Client: My target is a GYD family protein from Cupriavidus sp. USMAHM13, possibly just one domain of it, and my binder is a nanobody.

Target sequence: MPTFIMLTRLNPDAVRSPSGLEQLEREAMKRVRQECPDVKWLNSYAVLGPCDYLDVFTASDIETAARVSTLIRTFGHAQTEIWTATEWDRFKEIVRTLPGPG

Starting nanobody: EVQLLESGGGLVQPGGSLRLSCAASGRTFILPAYGWFRQAPGKGREFVATINVDDDKTYYGDSVKGRFTISRDNSKNTAYLQMNSLRAEDTAVYYCAAALNYSDDYDKPENYKYWGQGTQVTVSS

Computed backbone of the complex, before any changes:
């Protein structure tokens, strides 16, 4: 199954209080689990960069990843960015199968 | 990113009761399930109980069914294990665990991402 990386930036309104933030994320994740049961979450991080969260998950296709992103944006009051990812060993195999110049 | 800390263990006589607490900190609101496992000396980790945080459904290992109750408190990010009618066979280190995904294999330790340090429960006559 393909791997996706989701970067989440919380809207300023979403951080009114620690309990308010927790409530929004809990509701968004509950909706994601209900609507996208085949998603598998691999890792979750709070990050110190241009976003607040970095989550890694697998999903059956890009449409499923889009559903995840939309649910987080809608119910989590947040902005998201989705990256596709290929494991390093898989990437090396892809390179090996490419034709040379010519 | 999530830390779990067990408390409430101790020494108790057979037939007694203990309540274990598992305080979760960090990004706990993404966790769909909490579980309790135990490990007696020289044995592997045995499944005790699990609770689904979305609907509060619970499941128990056969050896504790009817005697132990798992619960949680959303406002405190805490899971509890109420252990009643304790027996010598319940002597073990009890571990709180949390899953990152739901699984039909909720009784398998490998489906839990985060683990506490454990709390000792000793039941002696």
């Amino acid at each position: 199954m393909p791997t996706f990386i989701m970067l989440t930036r919380l809207n300023p309104d979403a951080v009114r209080s620690p309990s308010g933030l927790e409530q929004l994320e809990r509701e968004a994740m509950k909706r994601v689990r209900q609507e996208c049961p085949d998603v598998k979450w691999l890792n979750s991080y709070a990050v110190l960069g241009p976003c607040d969260y970095l989550d890694v998950f697998t999903a059956s296709d890009i449409e499923t990843a889009a559903r995840v992103s939309t649910l987080i944006r809608t119910f989590g009051h947040a902005q998201t960015e989705i990256w596709t990812a290929t494991e390093w060993d898989r990437f090396k195999e892809i390179v090996r199968t490419l034709p040379g110049p010519g | 990113e999530v830390q779990l800390l067990e408390s409430g263990g101790g020494l108790v006589q057979p037939g007694g009761s203990l309540r274990l607490s598992c305080a979760a900190s960090g990004r706990t609101f993404i966790l769909p399930a909490y579980g309790w496992f135990r490990q007696a000396p020289g044995k592997g980790r045995e499944f005790v109980a699990t609770i689904n945080v979305d609907d509060d459904k619970t499941y128990y290992g056969d050896s504790v069914k009817g005697r132990f109750t798992i619960s949680r408190d959303n406002s405190k990010n805490t899971a509890y294990l109420q252990m009643n009618s304790l027996r010598a066979e319940d002597t073990a280190v009890y571990y709180c665990a949390a899953a990152l995904n739901y699984s039909d294999d909720y009784d398998k330790p490998e489906n839990y991402k985060y683990w506490g340090q454990g709390t000792q429960v000793t039941v002696s006559s």

Where is the site?

Consultant: It spans a helical face, from target Glu22 to Arg33, and neighbouring strands carrying Lys40 to Ala46 and Tyr53 to Asp55. Numbering is sequential along each chain rather than following an antibody scheme. All structures and binding changes here are computed, not measured, with outcomes reflecting how a model rates each variant's interface.

Client: The first round is p.Asn101Gln, in the nanobody's CDR3. What happens?

Consultant: It brings a large predicted loss. Asn101 rests against target Lys40 and Trp41 and hydrogen-bonds to the Trp41 backbone, whereas the variant cannot be placed reliably. Glutamine keeps the amide but is a carbon longer, so it may overshoot that bond.

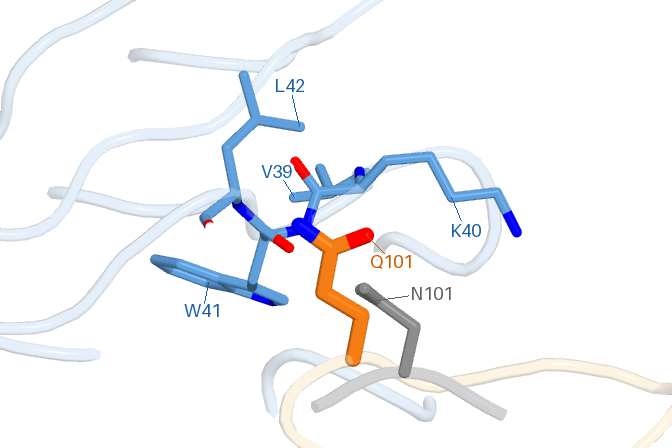
The p.Asn101Gln variant is overlaid on the parent pose near Lys40 and Trp41, with the old side chain gray, the new one orange and target residues blue. Only one of the repeated predictions is pictured each time, with dashes for its possible hydrogen bonds; some don't hold up in repeat predictions, and the text doesn't count them.

Client: And p.Asn101Glu/p.Lys113Asn?

Consultant: The modelled interface deteriorates sharply, and the pose becomes uncertain. Glutamate cannot donate a hydrogen bond as Asn101 can, and shortening CDR3's Lys113 could break its bond to target Asn43. Either edit might be responsible.

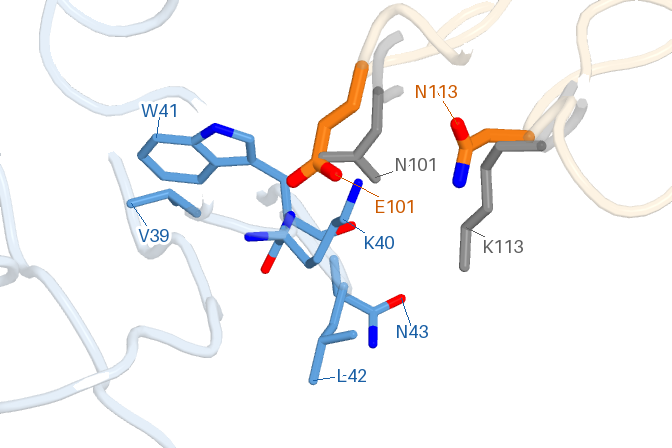
An overlay on the parent pose shows p.Asn101Glu/p.Lys113Asn beside target Lys40, Trp41 and Asn43.

Client: In CDR1, what about p.Arg27Gln/p.Phe29Ile?

Consultant: That variant is far less likely to bind, by the model, and has no dependable pose. Arg27 forms a salt bridge with target Asp55, hydrogen-bonds to Ser44 and leans on Tyr53, while Phe29 lies against Glu22, Glu25, Arg26 and Tyr53. Losing the charge, the ring or both could matter.

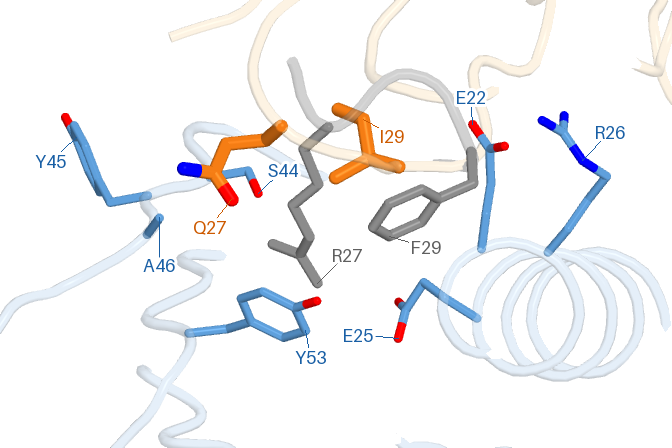
Here p.Arg27Gln/p.Phe29Ile is laid onto the parent pose, with target Glu22, Glu25, Arg26, Ser44 and Tyr53.

Client: What does p.Arg27Ile do alone?

Consultant: It causes a large predicted loss, again without a trustworthy pose. Isoleucine can neither pair with target Asp55 nor offer Ser44 a side-chain hydrogen bond, which suggests this pocket wants arginine's reach and charged tip.

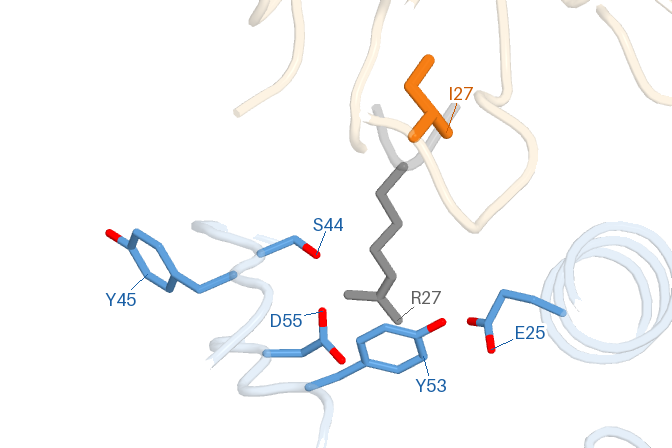
Superimposed on the parent pose, p.Arg27Ile appears with target Ser44, Tyr53 and Asp55.

Client: How does p.Pro32Leu/p.Leu100Pro fare?

Consultant: The model finds it much less likely to bind and settles on no clear arrangement. Pro32 in CDR1 sits against target Arg33, and Leu100 in CDR3 covers Trp41, Leu42 and Asn43. Leucine might crowd Arg33, or proline might distort CDR3; this round cannot separate them.

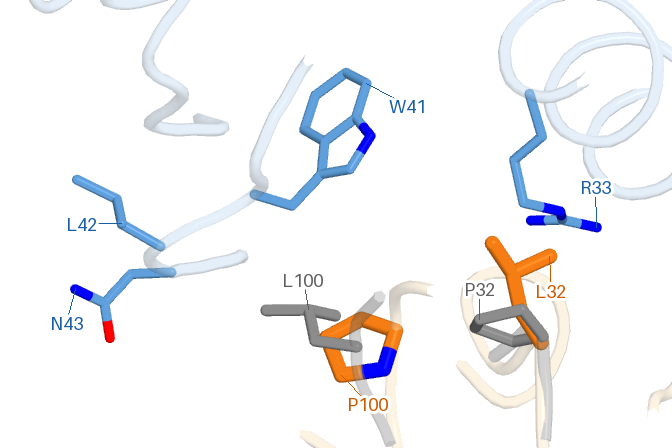
The parent pose frames p.Pro32Leu/p.Leu100Pro against target Arg33, Trp41, Leu42 and Asn43.

Client: And p.Arg27Tyr/p.Ile30Leu?

Consultant: Another large predicted loss, with the placement in doubt. Tyrosine cannot reproduce the salt bridge to target Asp55. Ile30 touches target Met29 and bonds through its backbone to Arg33, but leucine's effect is unclear, since losing Arg27 could suffice.

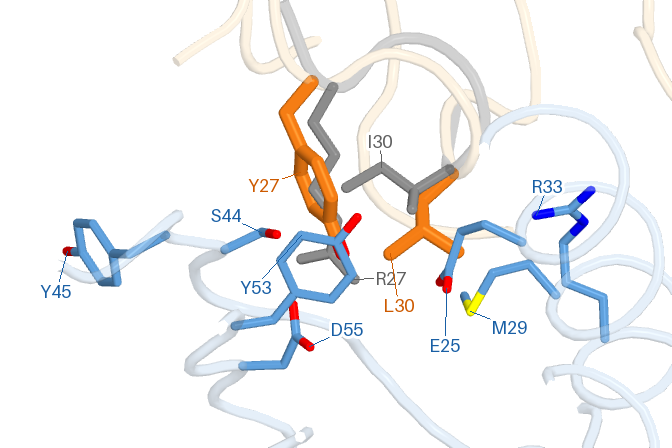
Overlaid on the parent pose, p.Arg27Tyr/p.Ile30Leu is shown with target Met29, Arg33, Ser44 and Asp55.

Client: What comes of p.Phe29Trp/p.Ile30Met?

Consultant: The modelled interface improves. Trp29 meets the same target residues as phenylalanine. Binder Met30 keeps target Met29 and reaches Trp41, though the backbone bond to Arg33 disappears. A longer, flexible side chain plausibly fits better between helix and strand, but the credit is shared for now. Both edits enter the parent sequence.

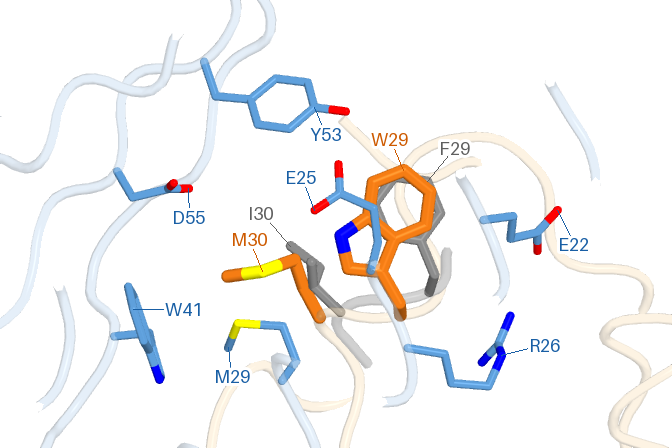
The edits p.Phe29Trp/p.Ile30Met are shown among target Glu22, Glu25, Arg26, Met29, Trp41 and Tyr53.

Client: In CDR2, what about p.Val53Gln?

Consultant: Predicted binding is essentially unchanged. Val53 has no consistent target contact, and glutamine only grazes Arg26. Elsewhere, gains such as binder Met30 meeting target Ser44 accompany losses such as framework Asn77's bond to target Glu22. The position seems peripheral, and valine stays.

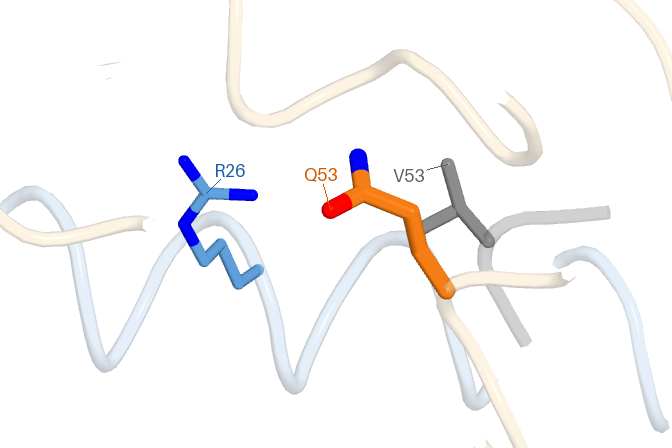
This view shows p.Val53Gln near target Arg26.

Client: What if p.Trp29Phe restores the original ring?

Consultant: The modelled interface holds about level. Phenylalanine keeps target Glu25, Arg26 and Tyr53 and trades Glu22 for Met29, while binder Leu100 loses target Leu42. Either ring seems adequate, pointing to Met30 as the main source of the earlier gain. The parent sequence retains Trp29.

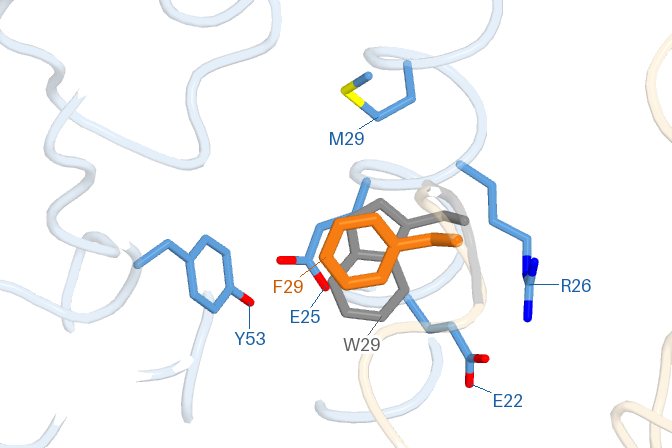
Target Glu22, Glu25, Arg26, Met29 and Tyr53 surround p.Trp29Phe.

Client: How about p.Arg27Gly/p.Pro32Glu?

Consultant: Predicted binding falls steeply, leaving no reliable pose. Glutamate might have paired with target Arg33, but glycine removes the entire side chain serving Ser44, Tyr53 and Asp55. That fits the other Arg27 replacements and leaves glutamate's own effect unknown.

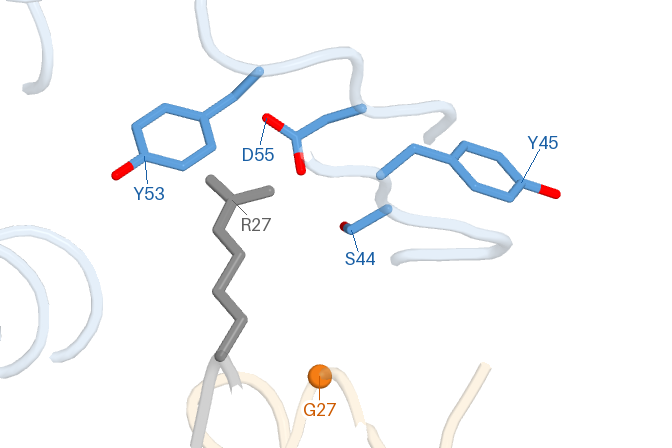
The p.Arg27Gly edit is shown with target Ser44, Tyr45, Tyr53 and Asp55.

Client: And p.Pro32Ala?

Consultant: It gives a predicted gain and joins the parent sequence. Alanine only brushes target Arg33, where proline sat snugly, and binder Leu100 loses target Leu42. However, binder Arg27 gains a hydrogen bond to the target's Tyr45 backbone. Removing proline's constraint may let CDR1 settle better.

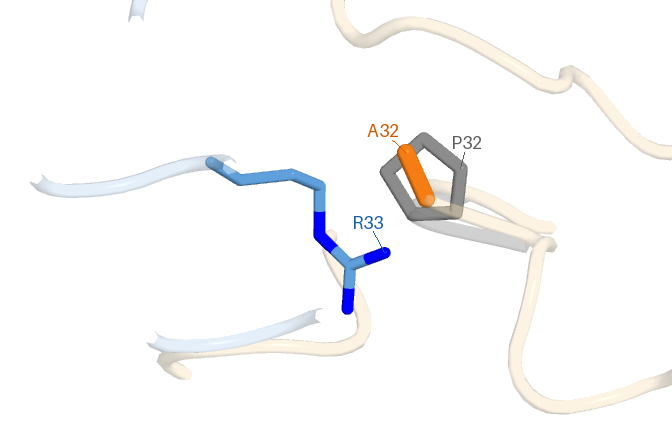
The p.Pro32Ala edit appears beside target Arg33.

Client: What does p.Leu100Ser do?

Consultant: It makes the nanobody far less likely to bind, by the model. Leucine lies against target Trp41, whereas serine scarcely reaches Trp41 or Arg33. CDR1 gains backbone bonds to Arg33, but Arg27's bond to target Tyr45 and Asn77's to target Glu22 vanish. Hydrophobic cover for Trp41 appears hard to replace.

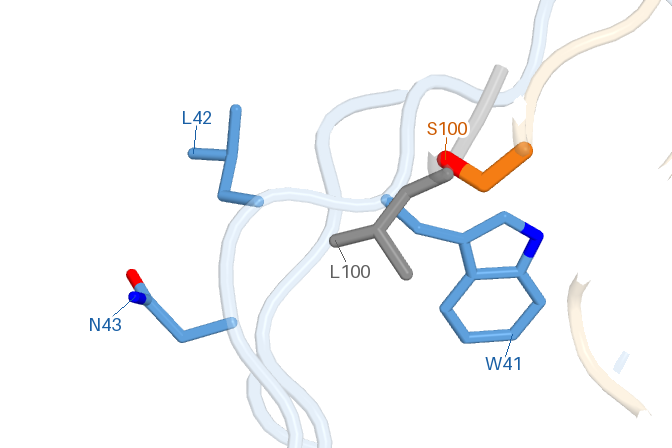
Target Trp41, Leu42 and Asn43 are drawn around p.Leu100Ser.

Client: And p.Met30Ser?

Consultant: The modelled interface deteriorates. In the current parent sequence, methionine contacts target Met29, Trp41 and Ser44; serine merely skims Arg33 and Ser44. Binder Ala32 and Leu100 move against target Arg33 and Asn43, respectively, but Arg27 loses its Tyr45 bond. Serine probably leaves the hydrophobic gap unfilled.

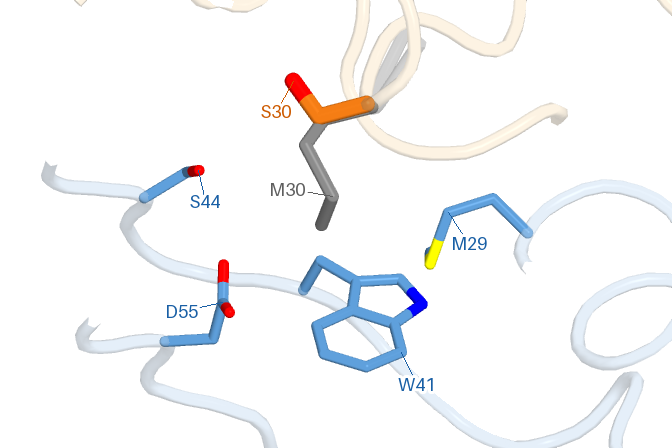
The close-up shows p.Met30Ser with target Met29, Trp41 and Ser44.

Client: What is the outlook for p.Asn101Leu?

Consultant: A large predicted loss, with no convincing pose. Leucine is roughly asparagine's size but its side chain cannot hydrogen-bond to the target's Trp41 backbone. Together with the glutamine result, this suggests that both polarity and length matter.

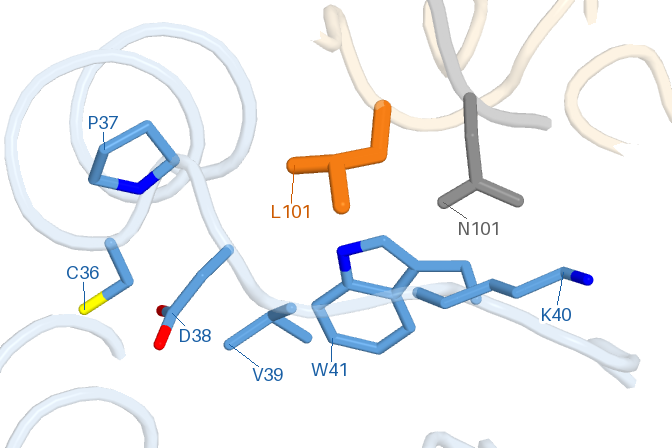
The p.Asn101Leu edit is drawn near target Val39, Lys40 and Trp41.

Client: How does p.Trp29Phe/p.Met30Ile turn out?

Consultant: The variant is less likely to bind, by the model. Phenylalanine loses target Glu22, isoleucine gives up Met29 and Trp41 for glancing contact with Arg33 and Ser44, and Arg27's Tyr45 bond goes. Since the ring swap alone was neutral earlier, losing methionine is the likelier cause.

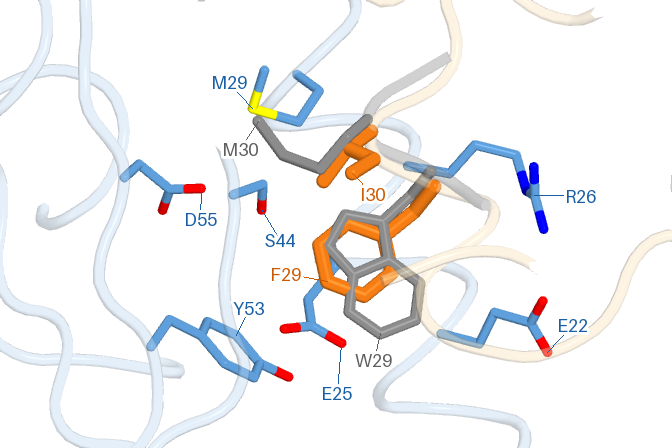
The pair p.Trp29Phe/p.Met30Ile is shown with target Glu22, Glu25, Arg26, Met29, Ser44 and Tyr53.

Client: And p.Asp54Arg/p.Lys113Arg?

Consultant: The modelled interface deteriorates severely, and the pose is unresolved. Asp54 in CDR2 touches target Lys30 and forms a salt bridge with Arg33, so arginine there would face like charges. Lys113, now bonded to the target's Leu42 backbone, keeps its charge but grows bulkier. Repulsion is the more obvious suspect, though neither edit is tested alone.

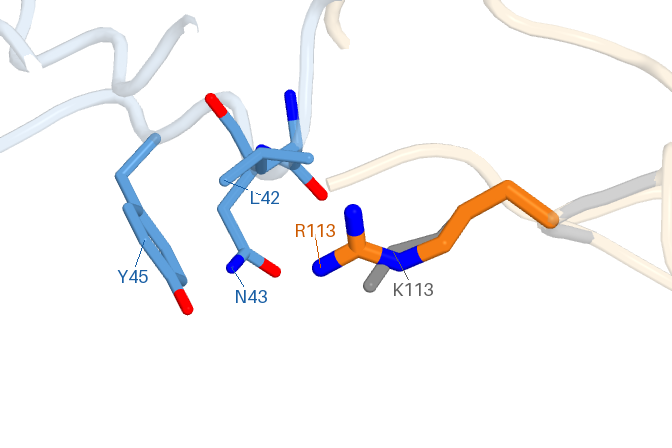
Laid onto the parent pose, p.Lys113Arg appears beside target Leu42, Asn43 and Tyr45.

Client: Which design comes out best overall?

Consultant: The one carrying p.Phe29Trp/p.Ile30Met/p.Pro32Ala, with a large predicted gain over the start and a confidently modelled interface.

Final nanobody: EVQLLESGGGLVQPGGSLRLSCAASGRTWMLAAYGWFRQAPGKGREFVATINVDDDKTYYGDSVKGRFTISRDNSKNTAYLQMNSLRAEDTAVYYCAAALNYSDDYDKPENYKYWGQGTQVTVSS

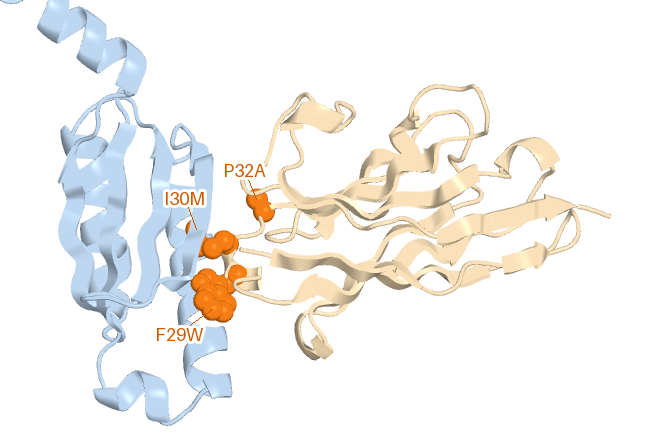
The whole final complex shows the target in pale blue, the binder in pale orange and side chains differing from the start as orange spheres.

Client: So what does this target want from a binder?

Consultant: The predictions favor Arg27 reaching target Asp55, Ser44 and Tyr45, an aromatic ring at binder position 29 against the helix and Tyr53, and a long hydrophobic Met30 bridging target Met29 and Trp41. Alanine is preferred to proline at position 32. In CDR3, they favor Leu100 covering target Trp41 and the short amide of Asn101 bonding to its backbone. Asp54 and Lys113 look worth keeping, on weaker evidence, while binder position 53 tolerates glutamine.

They argue against replacing Arg27 or Asn101, putting serine at 30 or 100, returning to isoleucine at 30 and, more tentatively, pointing positive charge at target Lys30 and Arg33.